Substitutions in a nanobody against a Rhodopirellula nucleoid-associated protein

The starting design was a 119-residue nanobody (VHH) modelled against a nucleoid-associated protein from Rhodopirellula sp. It sat on a largely hydrophobic, helical surface, using all three CDRs and part of its framework.

Target sequence: MFKGLGNLGNIASMVGALQQLPDKMQELNERMKSERVNASSGCGTVHVSMNGVGHVEEVKIAGDLTGENLEHAIRDATNAAGAAAKQLYAEAMGQMARDMDLNLPGIDNILTNLTGGS

Starting design: QVQLVESGGGLVQAGGSLRLSCAASGSISSINVMGWYRQAPGKQRELVAAIIFGSIITYADSVKGRFTISRDNAKNTVYLQMNSLKPGDTAVYYCNLINIPPGSAYKYWGQGTQVTVSS

In silico complex, binder last:
């Protein structure tokens, strides 16, 4: 029974919590595929929709920009969407870690590693 | 992909010693949990010992003082030195790895190695 993990004072019990981490990561990543963020270029002409794992879902261009101005607007919107997607993923990871109540020395380094998925 | 291969099991008389080895093939993150579980017939698999994040060691109460877990990072191999063996230690011993590379976590099990302690 995985009860009372909020304050596991026992290192052996924390190994049990870590055994669930791969399944919890899979669940989180599947949910992130369905989550969406949206961003626009600074000029407002390009809109990018991206999911929580960084896949671009939609690009809309609402104007007549061409050439370098269009290229810059696409870059701006895509980078903004990417930043929003990273923030969404990081928030979801933090919540998962809190729900699992992982209280081990070095856990912050683990969370950074999981979130930094680079 | 990571594969785990255990060795070192066998038949031994009570009071004897065995040393289990588990070699991991493939790329292992510096952030991982390696350890040993065992399962006797008709019983649930139970933790025996683990090394968490390369430095934090834990043992089941039933083996403290008799078993020692250690690791050779250069060979990606974890060992279980089992001393003062008792018939109650009879089980299949499984190596376990929780590998935590950036952005992911994976769990691997070895095929198991039989340890039989005769009275």
């Amino acid at each position: 029974m995985f009860k009372g993990l909020g304050n596991l004072g026992n290192i052996a019990s924390m190994v049990g919590a870590l055994q669930q981490l791969p399944d919890k990561m899979q669940e989180l990543n599947e949910r992130m595929k369905s989550e969406r963020v949206n961003a626009s270029s600074g000029c407002g002409t390009v809109h990018v929709s991206m999911n929580g794992v960084g896949h671009v879902e939609e690009v809309k261009i609402a104007g007549d920009l061409t050439g370098e101005n269009l290229e810059h607007a696409i870059r701006d919107a895509t980078n903004a969407a990417g930043a929003a997607a990273k923030q969404l993923y990081a928030e979801a990871m933090g919540q998962m870690a809190r729900d699992m109540d992982l209280n081990l020395p070095g856990i912050d380094n683990i969370l950074t590693n999981l979130t930094g998925g680079s | 992909q990571v594969q785990l291969v255990e060795s070192g099991g066998g038949l031994v008389q009570a009071g004897g010693s065995l040393r289990l080895s588990c070699a991991a093939s493939g790329s292992i993150s510096s952030i991982n949990v390696m350890g040993w579980y065992r399962q006797a017939p008709g019983k649930q698999r139970e933790l025996v010992a683990a090394i968490i994040f390369g430095s934090i060691i834990t043992y089941a109460d039933s083996v403290k003082g008799r078993f020692t877990i250690s690791r050779d990072n250069a060979k990606n191999t974890v060992y279980l030195q089992m001393n003062s063996l008792k018939p109650g230690d009879t089980a299949v011993y499984y190596c376990n790895l929780i590998n935590i590379p950036p952005g992911s976590a994976y769990k691997y099990w070895g095929q198991g190695t039989q340890v039989t302690v005769s009275s």

CDR2 and framework L47 covered the target's I11 to L18, with CDR2 also reaching target L104, P105 and I110. CDR1 and CDR3 met the region around target N113. CDR3 also lay on target L21 and P22, while binder Y37, N96 and K107 hydrogen-bonded to target Q19.

All structures and binding changes here were computed, not measured in the lab. Each mutant was compared with the parent sequence, meaning the best design up to that point. Numbering runs sequentially along each chain rather than by an antibody scheme, and substitutions always refer to the binder.

The first mutant was I31→L/F53→L/K107→D. I31 had packed on target I110 and N113, F53 on target L18, L104 and I110, and K107 on target P22 beside its bond to the Q19 backbone. The predicted effect was a large drop in affinity, and the mutant was discarded. No reliable pose emerged. Aspartate is too short and lacks the donor to replace lysine's bond, though any of the three changes could have been responsible.

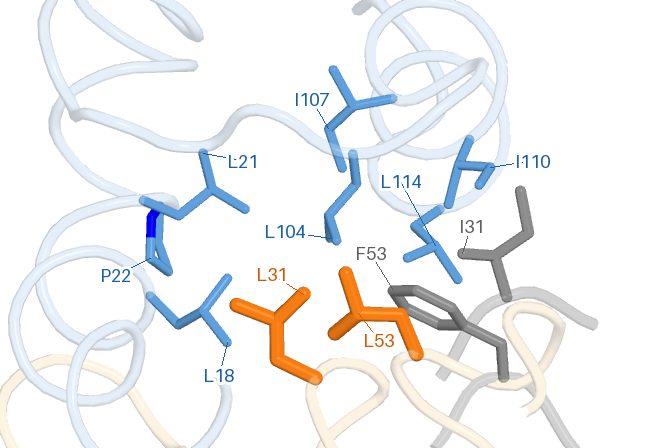
F53→L and I31→L near target L18, L104 and I110, with old side chains gray, new ones orange and target residues blue. These views use one predicted model apiece and draw its polar contacts as dashes; only those that persist from model to model count as bonds in the text.

In I31→V/P102→I/Y106→M, I31 was shortened beside target I110 and N113, P102 had rested on target N113, and Y106 had only grazed target P22. This binder was predicted to engage the target about as tightly as the parent sequence, which was retained. V31 kept target I110, and I102 touched target N113 and G116. Small gains and losses, including P101's backbone bond to target N113, may have cancelled.

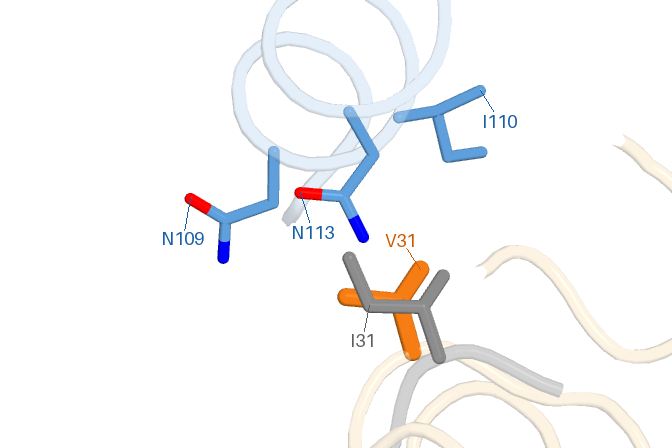
I31→V beside target N109, I110 and N113.

N96→A/A105→F altered a hydrogen-bond partner of target Q19 and the alanine lying on target L21 and P22. The change was computed to decrease affinity greatly and was rejected. The complex could not be modelled with confidence. Alanine cannot make asparagine's side-chain bond, and a phenyl ring may not fit so close to the helix.

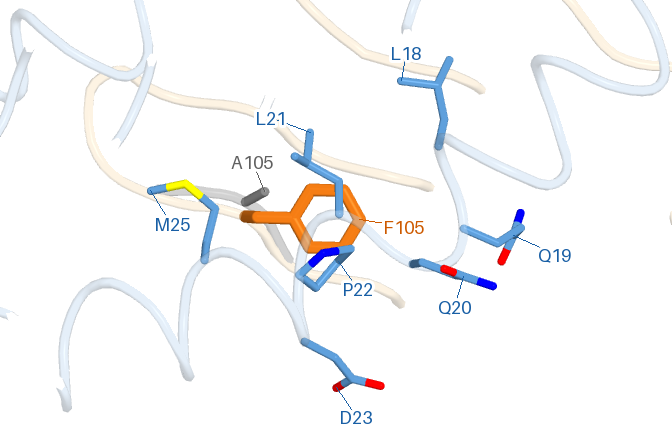
A105→F overlaid on the parent's pose, near target L21 and P22.

N96→H/K107→S replaced two residues that bonded to target Q19. With these applied, binding was expected to weaken, so the parent stayed. Neither new residue touched the target consistently, suggesting that polarity is not enough without the right reach and geometry.

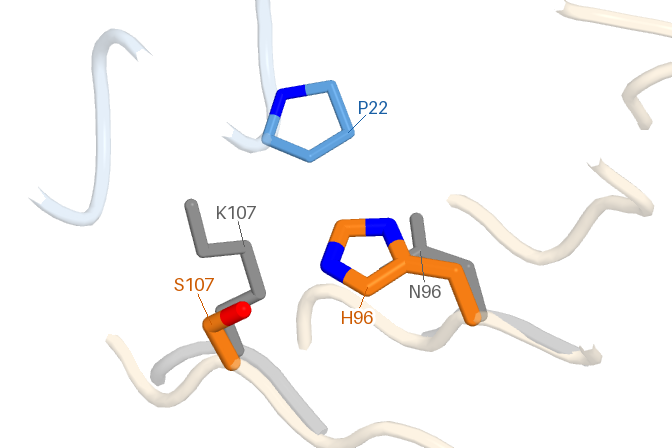
K107→S and N96→H near target P22, with the parent overlaid on the mutant's pose.

I52→T/F53→R/A105→I changed residues packed on target V15, on target L18, L104 and I110, and on target L21 and P22, respectively. The modelled result was much lower affinity, and the mutant was dropped. It found no dependable pose. A hydroxyl and a charge probably suited CDR2's oily surroundings poorly, and I105 may have added crowding.

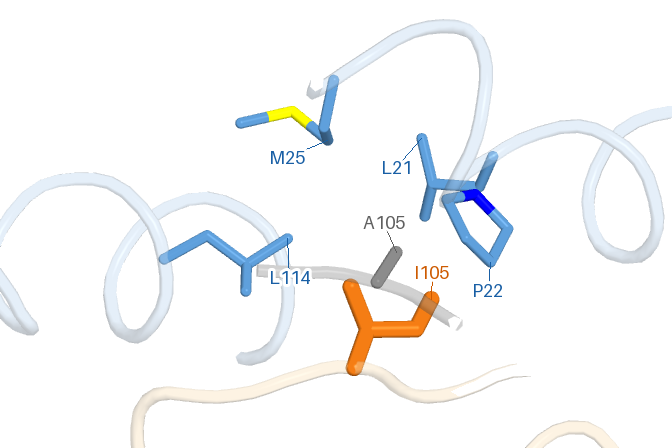
A105→I among target L21, P22, M25 and L114.

I56→Y/G103→Y introduced two tyrosines. I56 had packed on target I11 and P105, and G103 had made backbone bonds with target N113 and L114. This binder was predicted to hold the target more tightly and became the parent sequence. Y56 stayed on target P105. Y103 kept glycine's bonds, added hydrogen bonds to target N29 and the T115 backbone, and packed on target Y89, T115 and G116. Filling that unused surface is the likelier explanation, although the substitutions were not separated.

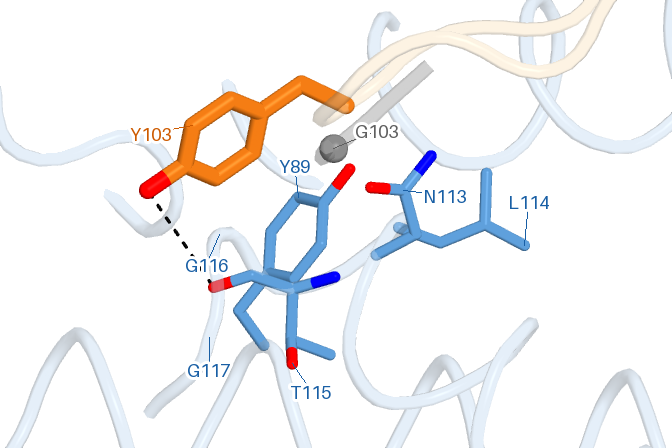
G103→Y beside target Y89 and N113 to G117.

In S29→R/A105→G, binder S29 had only brushed target N113, while A105 lay on target L21 and P22. The pair was computed to reduce affinity sharply and was not kept. R29 found no steady partner, and G105 hardly reached target P22 and M25. Losing alanine's methyl group may have left a gap and loosened the loop.

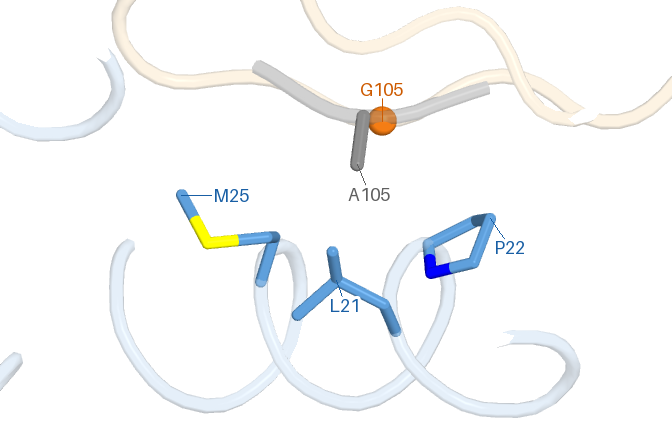
A105→G near target L21, P22 and M25.

P102→H/S104→I involved residues with only glancing contacts, P102 with target N113 and S104 with target M25 and L114. Binding was expected to weaken, and the parent stood. H102 gained a bond to the target L114 backbone, but I104 buried little, and Y103 lost target G116. With gains as well as losses elsewhere, the contacts did not clearly explain the result.

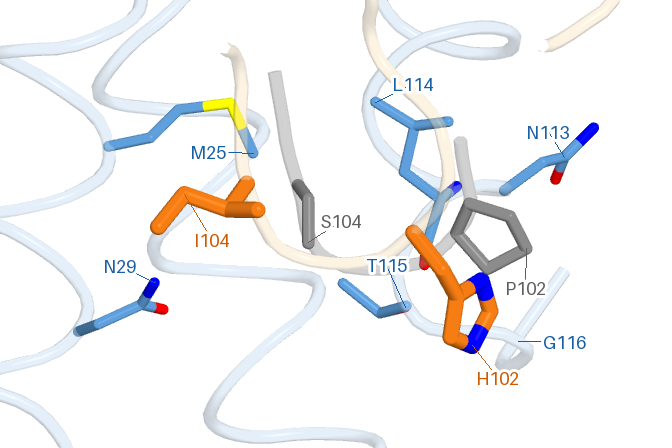
P102→H and S104→I near target M25, N113 and L114.

T58→Y/I98→F enlarged the residue on target I11 and the one on target L18 and Q19. The prediction was a steep fall in affinity, and the mutant was set aside. Both rings kept those partners, and Y58 added target A12, but N96 lost its bond to target Q19 and F53 left target L18. The extra bulk seems to have displaced neighboring contacts.

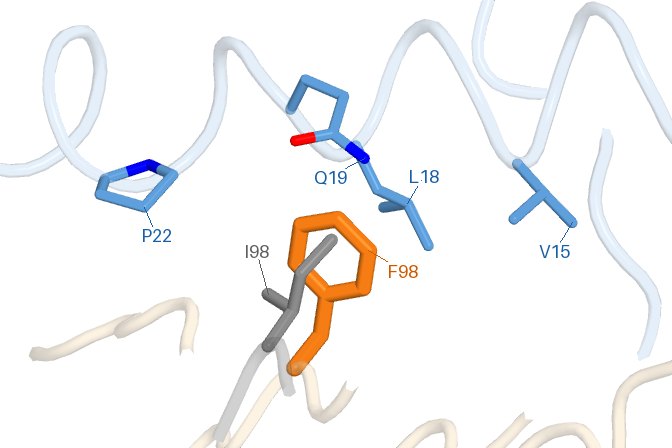
I98→F against target V15, L18, Q19 and P22.

In I31→F/P102→L, I31 had packed on target N109, I110 and N113, and P102 had skimmed target N113. This binder was predicted to engage less tightly than the parent and was discarded. F31 reached nothing new and L102 settled on target N113, while Y103 lost its bond to the target T115 backbone. Larger side chains here may have nudged the CDR3 tip out of position.

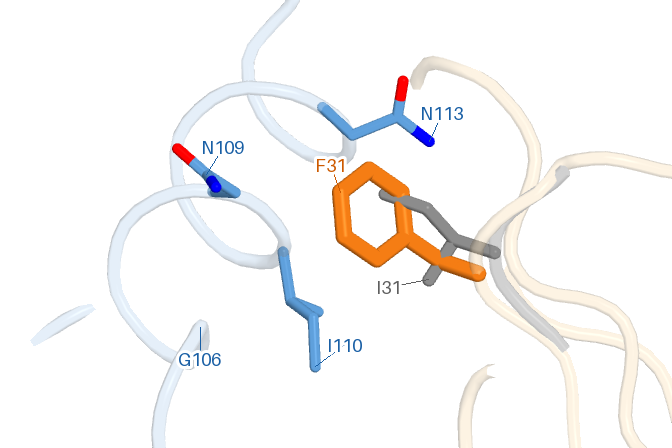
I31→F beside target N109, I110 and N113.

A105→E/Y106→V changed the alanine on target L21 and P22 and the neighbor that grazed P22. The computed affinity decreased greatly, so the parent was kept. No trustworthy pose was found. A carboxylate pressed against nonpolar residues is the likely problem, though valine's part was not isolated.

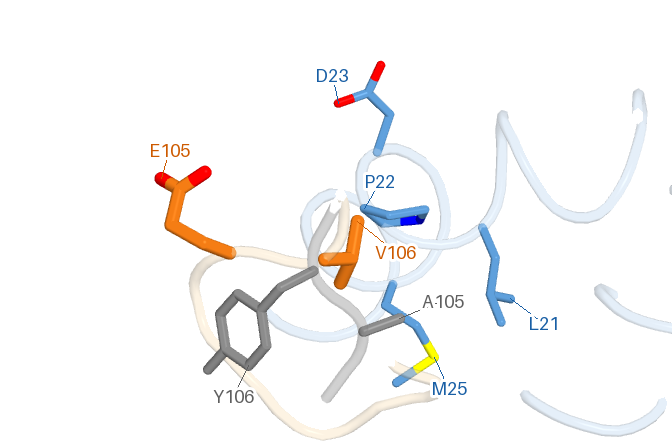
A105→E and Y106→V overlaid on the parent's pose, near target L21, P22 and D23.

I98→L/I100→A altered two CDR3 isoleucines. I98 had packed on target L18 and Q19, and I100 on target L21 and L114, with a backbone bond to target N113. Binding was expected to weaken greatly, and the mutant was rejected. It docked differently, with L98 on target P22, M25 and Q26 and A100 on target Y89. The isoleucines probably helped fix the loop's position on the helix.

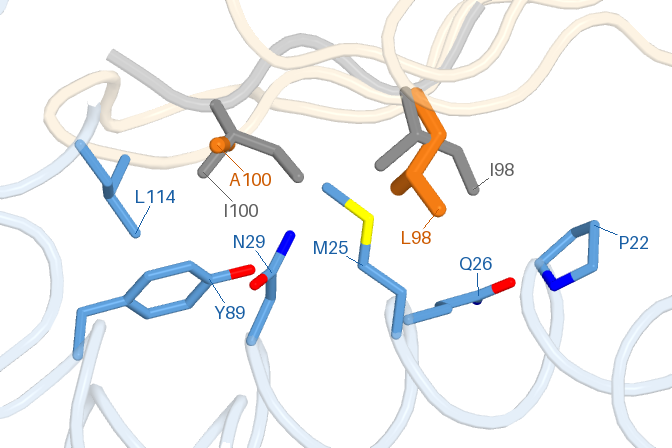
I98→L and I100→A near target P22, M25, Q26 and Y89, with the parent overlaid on the mutant's pose.

In P101→G/Y103→R, P101 had made a backbone bond to target N113, and Y103 had packed on target Y89, T115 and G116 amid its hydrogen bonds. The predicted effect was higher affinity, and this mutant became the parent sequence. G101 barely met the target, while R103 kept tyrosine's bonds and its packing on target Y89 and T115, as a long, flat-ended side chain can. No new contact explained the gain, though glycine may have let the loop relax.

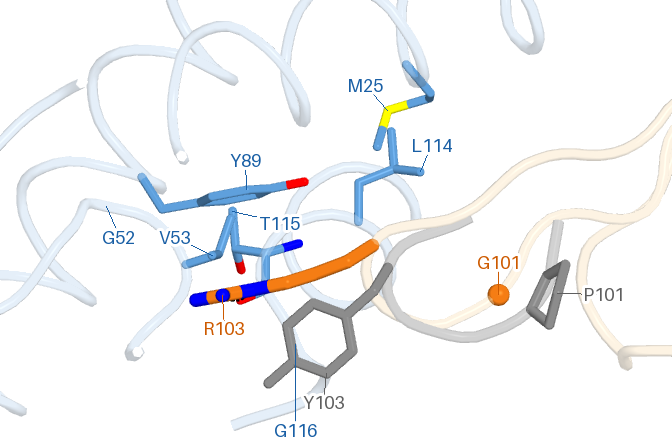
Y103→R and P101→G near target Y89, L114 and T115.

I31→G/N96→P removed a side chain packed on target N109 and N113 and replaced one bonded to target Q19. This binder was predicted to engage far less tightly and was dropped. The pose shifted, G31 scarcely touched target I110, and P96 made no lasting contact. Besides losing the bond, proline may have distorted the strand leading into CDR3.

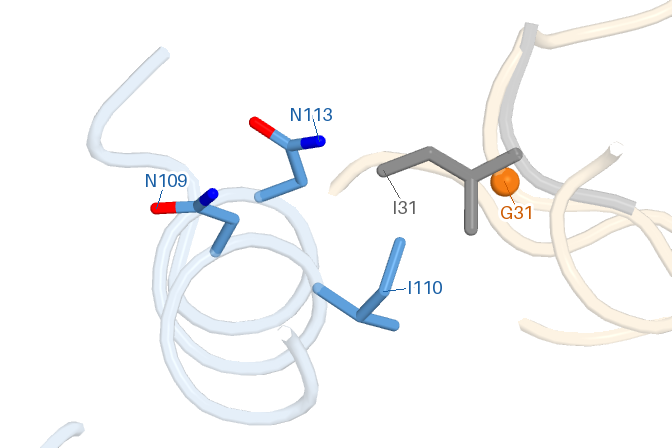
I31→G near target N109, I110 and N113.

F53→I/Y56→N replaced two CDR2 aromatics, F53 on target L18, L104 and I110 and Y56 on target P105. The change left computed affinity about the same, and the parent was retained. Both positions largely lost contact, but I100 gained packing on target I110 and a backbone bond to target N113, perhaps compensating. The earlier losses with L53 and R53 therefore may have owed much to their accompanying substitutions.

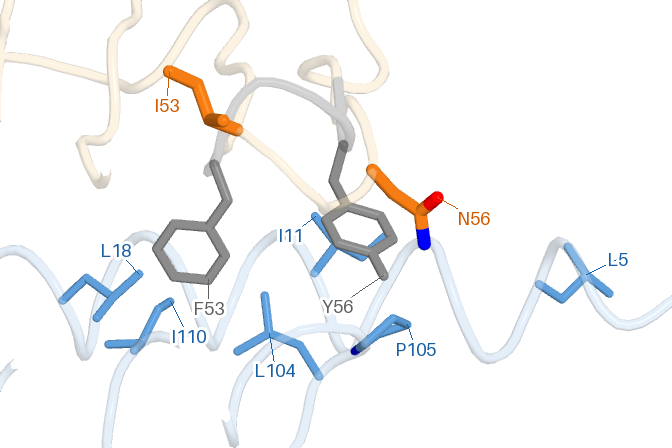
F53→I and Y56→N near target I11, L18, L104, P105 and I110.

In G101→R/R103→Y/Y106→D, G101 had brushed target N113 and L114, and Y106 target P22. R103 had packed on target Y89 and T115 and bonded to target N29, N113, L114 and T115. Binding was expected to strengthen, and this mutant became the parent sequence. Y103 kept the N29 bond and the packing and added target V53, but lost the other bonds. R101 and D106 barely touched the target. Binder V33 and I52 gained target L18, and F53 traded target L104 for I107, so better overall seating may have been responsible.

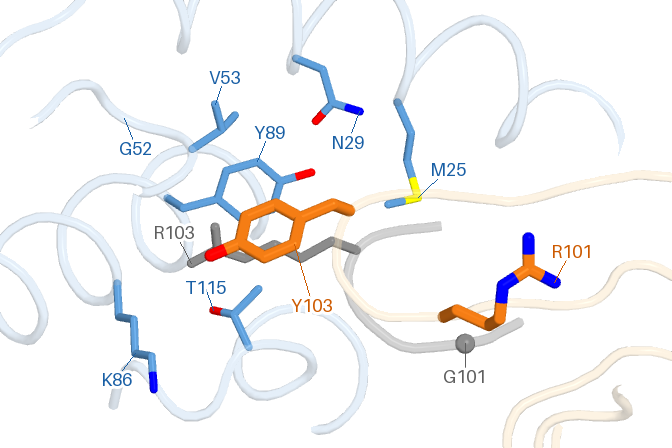
R103→Y and G101→R near target M25, N29, V53, Y89 and T115.

Y103→L/A105→V changed the tyrosine on target V53, Y89 and T115 and the alanine on target L21 and P22. The modelled result was a large loss of affinity, and the parent was kept. L103 still packed on target Y89 and bonded to the target L114 backbone, but lost target N29, V53 and T115. V105 additionally touched target M25 and L114, yet CDR1 and CDR2 lost contacts, suggesting that valine propped the binder away.

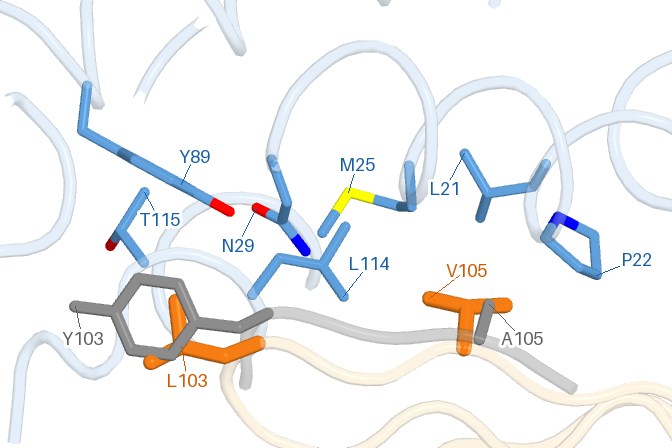
Y103→L and A105→V near target L21, P22, M25 and Y89.

The best design overall came from G101→R/R103→Y/Y106→D and differed from the start by I56→Y/P101→R/G103→Y/Y106→D. Its interface was modelled with confidence, and it was predicted to bind far better than the starting design.

Final design: QVQLVESGGGLVQAGGSLRLSCAASGSISSINVMGWYRQAPGKQRELVAAIIFGSYITYADSVKGRFTISRDNAKNTVYLQMNSLKPGDTAVYYCNLINIRPYSADKYWGQGTQVTVSS

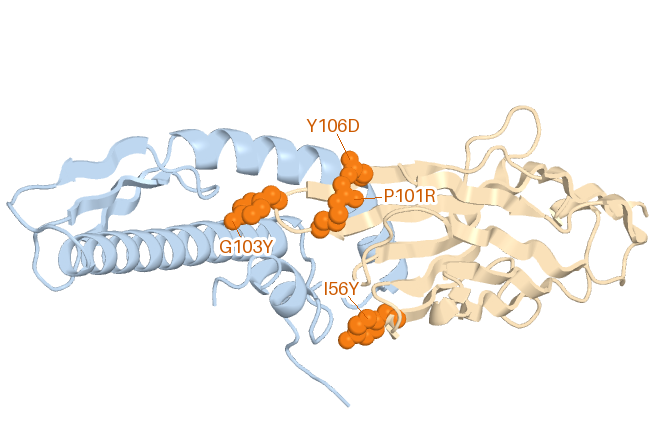
The whole final complex, with the target pale blue, the binder pale orange and side chains that differ from the start as orange spheres.

The predictions favored a hydrophobic face with a polar anchor, though every mutant combined substitutions, so single-position preferences remain inferences. Binder I98 and I100 carried the center, on target L18, Q19, L21, L111 and L114, and branched aliphatic side chains suited them. Y37, N96 and K107 supplied hydrogen bonds to target Q19. Position 103 favored a large side chain, tyrosine or arginine, able to lie on target Y89 and T115. L47, I52, F53 and Y56 covered the nonpolar patch around target I11, V15 and I107, although the two aromatics could be replaced at little predicted cost. Position 31 suited isoleucine or valine, and the peripheral positions 101 and 106 accepted charge.

The predictions argued against replacing N96 or K107, adding bulk at 58 and 98 together, and putting charges into the hydrophobic face. Above all they favored alanine at 105, against target L21 and P22, since every mutant with a larger, smaller or charged residue there was predicted to bind far worse.